Target, peptide-methionine (R)-S-oxide reductase from Astrocoeniina: MKFCCDYFLLFIVLTVKRFLMGSEATKTEQEPYKVEFSEQELRERLTPQQYRVTQEKGTERAFTGELVNNKKAGVYRCVVCGKELFLSDTKFDSGSGWPSFWDTPTDGTVRKITDTSHFMTRTEVTCADCGAHLGHVFDDGPRPTGQRYCINSASLKFDPSKGKHD

Starting nanobody, numbered sequentially rather than by an antibody scheme: QVQLQESGGGLVQPGGSLRLSCAASGFDISDANMYWVRQAPGEGREWVSVISAFRGKTYYADSVKGRFTIARDNVKNTLYLLMDSLKSDDTAVYYCAAGRPGAVNVDEAYHWGQGTQVTVSS

All structures and binding effects here are computed, not measured.

## Mutant 1

Q: What does S52L, in the binder's CDR2, do to the starting design?

A: It is predicted to be beneficial, and this mutant becomes the parent. Ser52 only grazes target Asp89, whereas leucine packs against both Asp89 and Trp102. The added nonpolar contact probably outweighs two losses: binder Trp47 leaves target Arg143, and the backbone of binder Ala53 stops hydrogen bonding to Asp89.

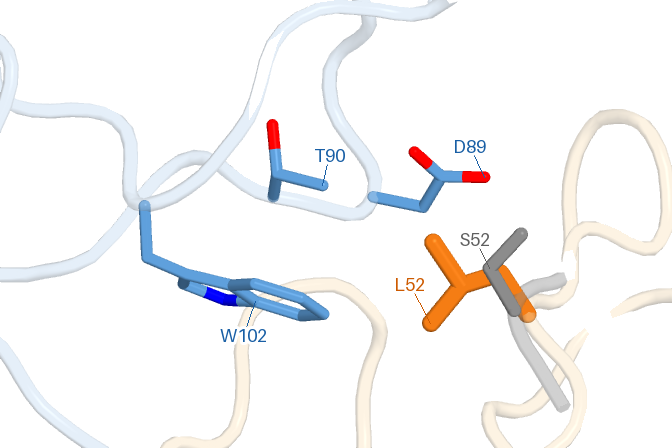
S52L with the old side chain in gray, the new one in orange, and target Asp89, Thr90 and Trp102 in blue. Here and below, any dashes link polar atoms that lie close in one sampled model; the description keeps to bonds found in a majority of the models.

## Mutant 2

Q: How does F54W/R55Y/Y59W/G102W, spanning CDR2 and CDR3, fare?

A: Predicted affinity falls sharply. In the parent, binder Arg55 forms a salt bridge with target Glu84, and Gly102 pairs its backbone with that of target Asp89. Four bulky aromatics may not fit this arrangement, but no reliable pose emerges to show why.

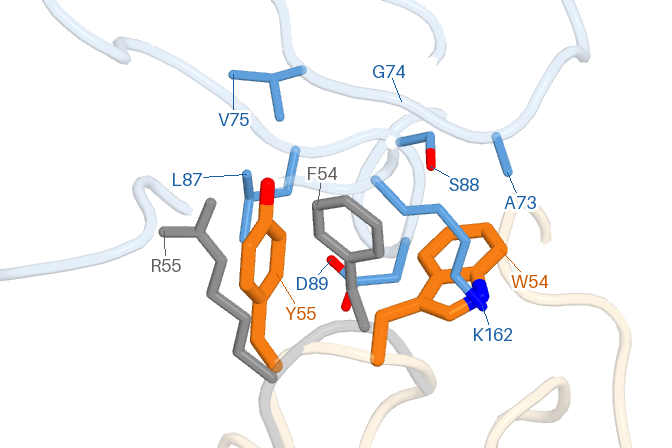
R55Y and F54W laid onto the parent's pose, near target Leu87, Asp89 and Lys162.

## Mutant 3

Q: What happens with R55Q alone?

A: The mutant ranks far lower. Glutamine still rests against target Leu87 and reaches Pro105, but it cannot form the salt bridge to Glu84. Binder Phe54 also loses its packing with target Gly74 and Leu87. The missing charge is a likely contributor.

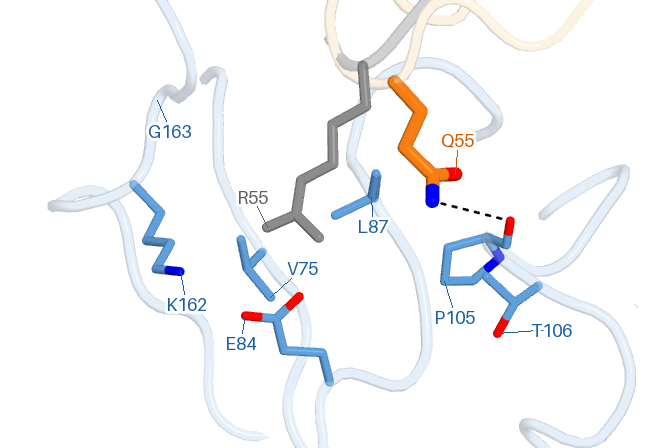
R55Q beside target Glu84, Leu87 and Pro105.

## Mutant 4

Q: What is the effect of Y59R in CDR2?

A: It is predicted to be strongly deleterious, leaving the binding mode uncertain. The parent's Tyr59 lies against target Trp102, Asp103, Pro144 and Thr145 and hydrogen bonds to Asp103. Arginine could in principle pair with that aspartate, but probably cannot replace the ring's packing.

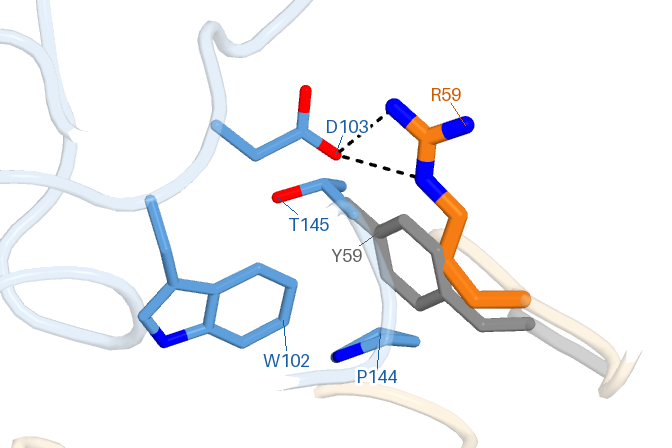
Y59R with target Trp102, Asp103, Pro144 and Thr145.

## Mutant 5

Q: How does F54Y/K57M/Y59F/G102I compare with the parent?

A: Predicted binding is greatly reduced, and the binder cannot be placed with confidence. Methionine lacks the charge with which Lys57 pairs with target Asp103, and phenylalanine lacks the hydroxyl that Tyr59 offers the same residue. Leaving Asp103 without these partners may hurt, as may the bulk at binder position 102.

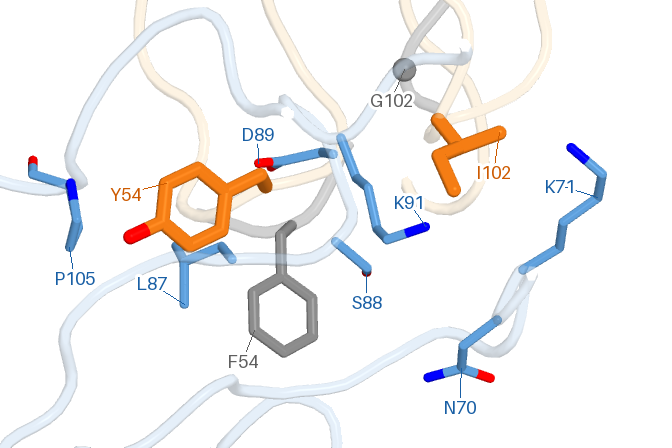
F54Y and G102I laid onto the parent's pose, near target Leu87, Asp89 and Lys91.

## Mutant 6

Q: What follows from F54E/R55H/P101H/V104I?

A: Predicted affinity decreases steeply, with no dependable pose. Binder Phe54 packs against target Gly74, Leu87, Asp89 and Lys162, so a glutamate here might be repelled by Asp89. Histidine, mostly uncharged, is also an unlikely substitute for Arg55 opposite target Glu84. Neither effect can be separated from the CDR3 changes.

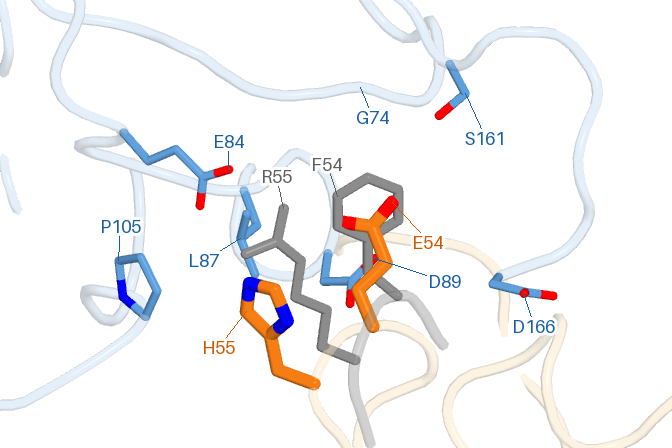
F54E and R55H near target Glu84, Leu87 and Asp89.

## Mutant 7

Q: Where does F54T/Y59F/V104R rank?

A: It ranks far lower than the parent. Thr54 gains a hydrogen bond to target Asp89 but keeps only Leu87 as a packing partner. Phe59 loses the hydrogen bond to target Asp103, and Arg104 meets target Asp93 instead of Phe92 and Pro142. The new contacts apparently cannot repay these losses.

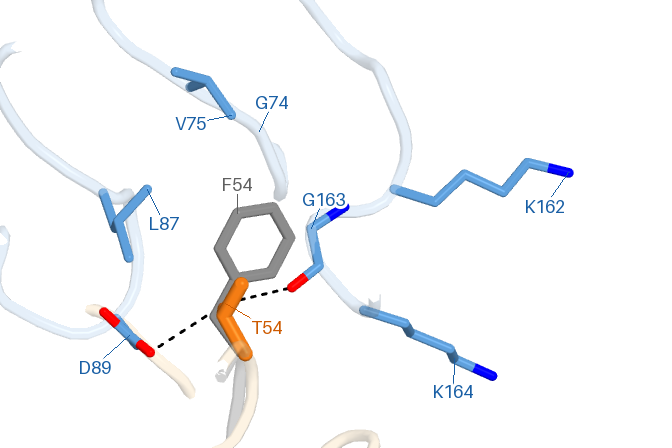
F54T among target Gly74, Leu87, Asp89 and Lys162.

## Mutant 8

Q: What does N33F/F54Y/K57V/Y59Q, in CDR1 and CDR2, do?

A: It is predicted to be highly deleterious, and no trustworthy complex results. The substitutions remove side chains with clear roles in the parent: Asn33 hydrogen bonds to the backbone of target Asp89, Lys57 pairs with target Asp103, and Tyr59 covers target Trp102. Any of these could matter.

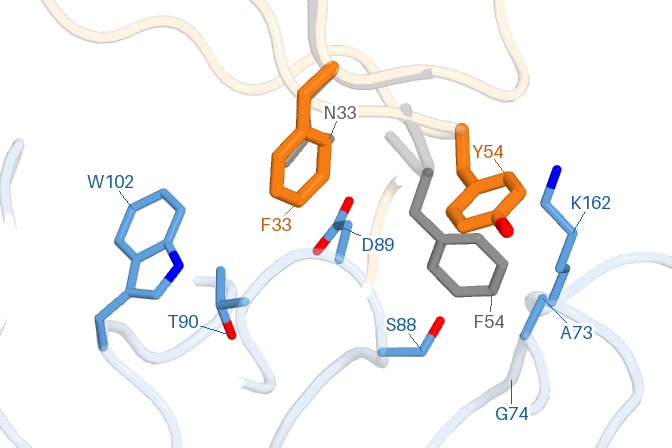
F54Y and N33F laid onto the parent's pose, near target Asp89, Thr90 and Trp102.

## Mutant 9

Q: How does A53L/F54L/P101I, in CDR2 and CDR3, fare?

A: Predicted affinity rises, making this the new parent. Leu53 packs against target Asp89, Leu54 keeps phenylalanine's contacts except target Gly74, and Ile101 meets target Ala73 and Ser88 in place of Asp89. Binder Gly102 gains a backbone hydrogen bond to target Lys91, though Val104 loses target Pro142. Aliphatic side chains seem to suit this surface, but the credit belongs to the set.

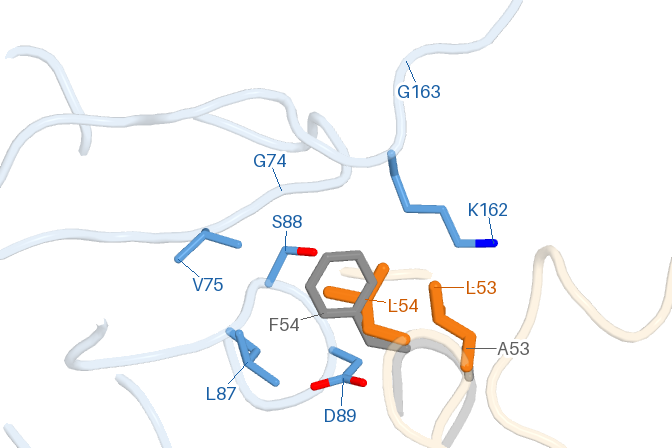
F54L and A53L near target Leu87, Asp89 and Lys162.

## Mutant 10

Q: What is the effect of D28T/A103V/A109F/Y110D, in CDR1 and CDR3?

A: Predicted binding is improved, and all four substitutions are carried forward. Ala103 only brushes target Phe92, and none of the new residues touches the target consistently. Binder Val104 regains target Pro142, perhaps through a shift in CDR3, but direct contacts do not explain the gain.

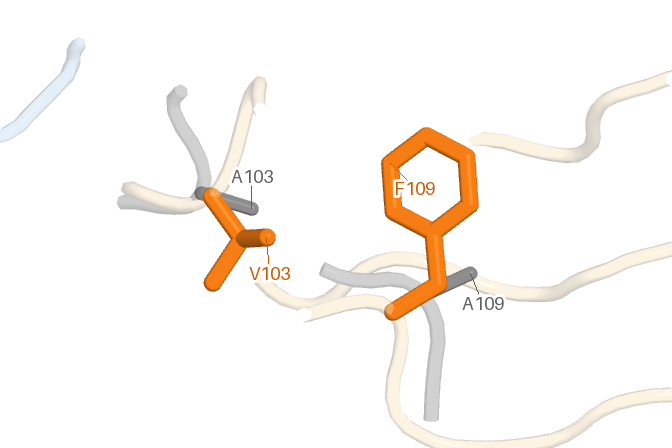
A103V and A109F, with no target residue close enough to draw.

## Mutant 11

Q: What happens with L54Y/R55L/I101H/G102K?

A: The mutant ranks much lower, and its placement is unresolved. In the current parent, Ile101 lies against target Lys71, Ala73 and Ser88, while Gly102 bonds to the backbones of target Lys91 and Asp93. A lysine here may crowd a region already bearing positive charges, and Leu55 cannot pair with target Glu84.

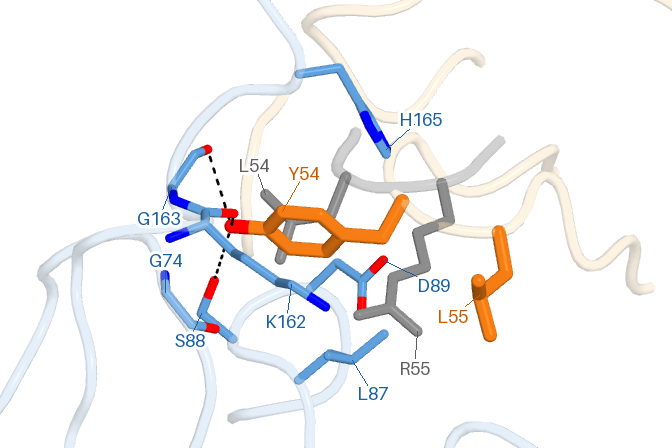
L54Y and R55L near target Leu87, Asp89 and Lys162.

## Mutant 12

Q: What does R55L do by itself?

A: Predicted affinity falls a long way. Leucine packs against target Leu87 and Pro105, and its backbone bonds to Asp89, but the Glu84 salt bridge is gone. Binder Leu54 also trades target Lys162 for Gly74. As with glutamine, extra packing seems a poor exchange for the charge pair.

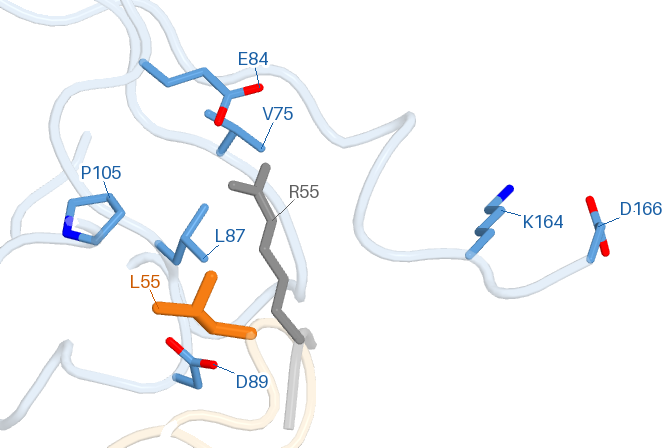
R55L beside target Glu84, Leu87, Asp89 and Pro105.

## Mutant 13

Q: How does L52R in CDR2 compare with the parent?

A: It is predicted to be strongly deleterious. Arginine keeps leucine's contact with target Trp102, forms salt bridges with Asp89 and Asp103, and bonds to the Thr104 backbone. These contacts look favorable and do not explain the result. One possibility is that stripping water from a large charged group costs more than the new pairs return.

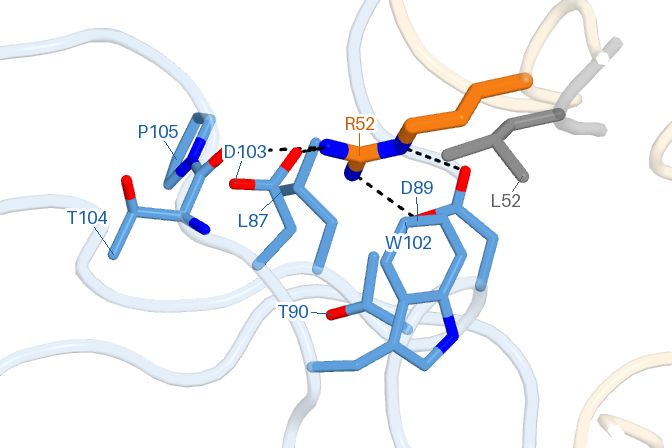
L52R among target Asp89, Trp102, Asp103 and Thr104.

## Mutant 14

Q: What follows from L53F/R55G/I101R/G102N?

A: Predicted binding is reduced. Phe53 adds contact with target Ala73, but Gly55 gives up the salt bridge, Arg101 and Asn102 only skim the target, and Val104 leaves target Phe92. The drop is smaller than for R55Q or R55L, suggesting that the cost of losing Arg55 depends on its replacement and surroundings.

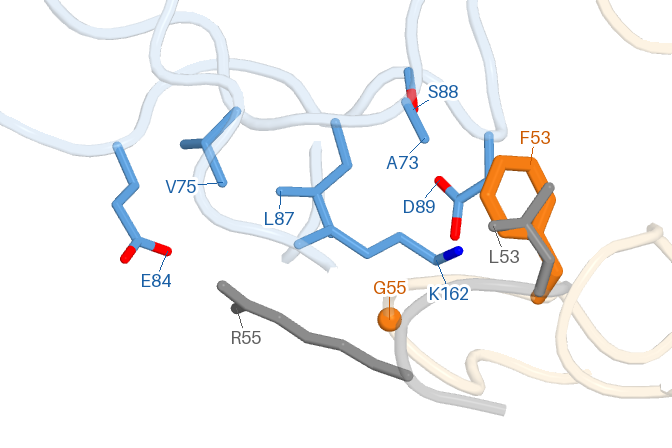
R55G and L53F near target Ala73, Glu84 and Asp89.

## Mutant 15

Q: Where does L54K/K57T/G102Y rank?

A: It ranks far lower, with no convincing pose. Lys54 puts a positive charge where leucine touches target Leu87 and Lys162, and Thr57 cannot form a salt bridge with target Asp103. Tyr102 may also obstruct the close backbone approach that glycine allows.

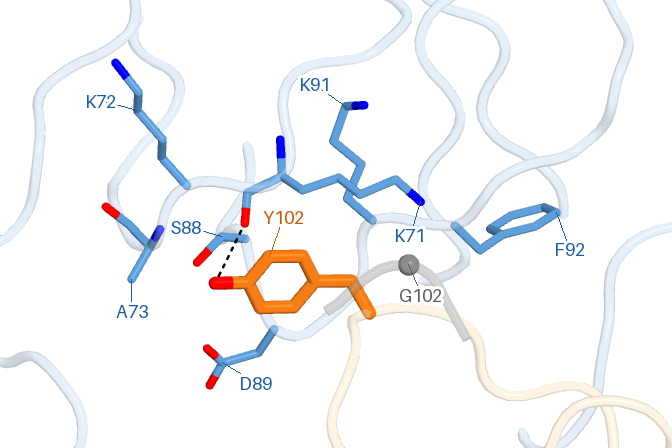
G102Y near target Lys71, Asp89, Lys91 and Phe92.

## Mutant 16

Q: What does N33I/G56S/V104T, with a substitution in each CDR, do?

A: Predicted affinity decreases greatly. Ile33 touches target Asp89 but cannot make asparagine's hydrogen bond, and the more polar Thr104 keeps target Pro142 while losing Phe92. Binder position 56 has no lasting contact either way, though serine could alter the loop's shape. The individual costs are unknown.

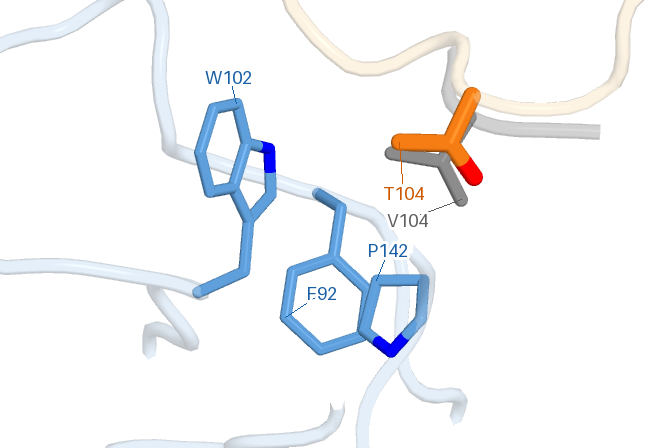
V104T with target Phe92, Trp102 and Pro142.

## Mutant 17

Q: What is the effect of R55Y alone?

A: It is predicted to be deleterious. Tyrosine packs against target Glu84 and Leu87 and hydrogen bonds to Glu84, while binder Asp31 gains a salt bridge with target Lys164. The hydrogen bond may partly replace arginine's charge pair, which would fit a milder loss than with glutamine or leucine.

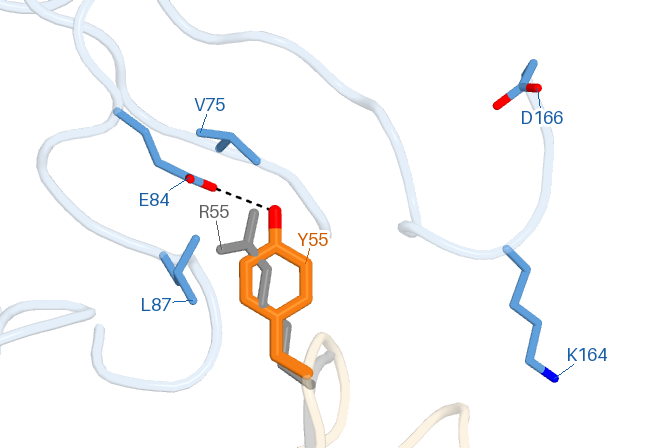
R55Y beside target Val75, Glu84, Leu87 and Lys164.

## What the target wants

The best design is mutant 10, which combines S52L, A53L/F54L/P101I and D28T/A103V/A109F/Y110D. It ranks far higher than the start and has a confidently predicted interface.

Final sequence: QVQLQESGGGLVQPGGSLRLSCAASGFTISDANMYWVRQAPGEGREWVSVILLLRGKTYYADSVKGRFTIARDNVKNTLYLLMDSLKSDDTAVYYCAAGRIGVVNVDEFDHWGQGTQVTVSS

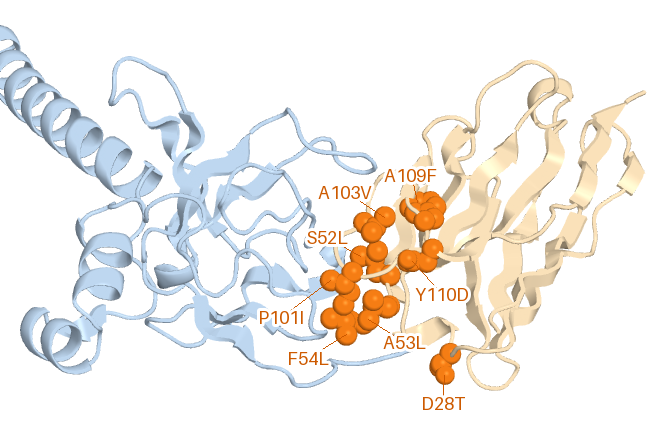
The final complex, with the target in pale blue, the binder in pale orange and side chains that differ from the start as orange spheres.

The predictions favor aliphatic packing on and around the target's short Ser88–Thr90 helix. Binder Leu52 spans target Asp89 and Trp102, and is the only gain traced to a single substitution. Leu53, Leu54 and Ile101, favored as a group, extend the packing toward target Leu87, Lys162 and Ala73. Binder Val104 supplies a nonpolar partner for target Phe92 and Pro142, as framework Trp47 does for target Pro144.

They also favor keeping specific polar partners: positive Arg55 for target Glu84, positive Lys57 for target Asp103, and Tyr59, with its hydroxyl on Asp103 and its ring against target Trp102 and Pro144. Binder Asn33 and the small Gly102 hydrogen bond to the target's backbone. Single substitutions support Arg55 and Tyr59, whereas the case for Asn33, Lys57, Gly102 and Val104 rests on combined changes.

The predictions argue against arginine at binder position 52 or 59, against replacing Arg55 and, less certainly, against charge at 54 or bulk at 102. Additional contacts alone, even salt bridges, do not ensure higher predicted affinity.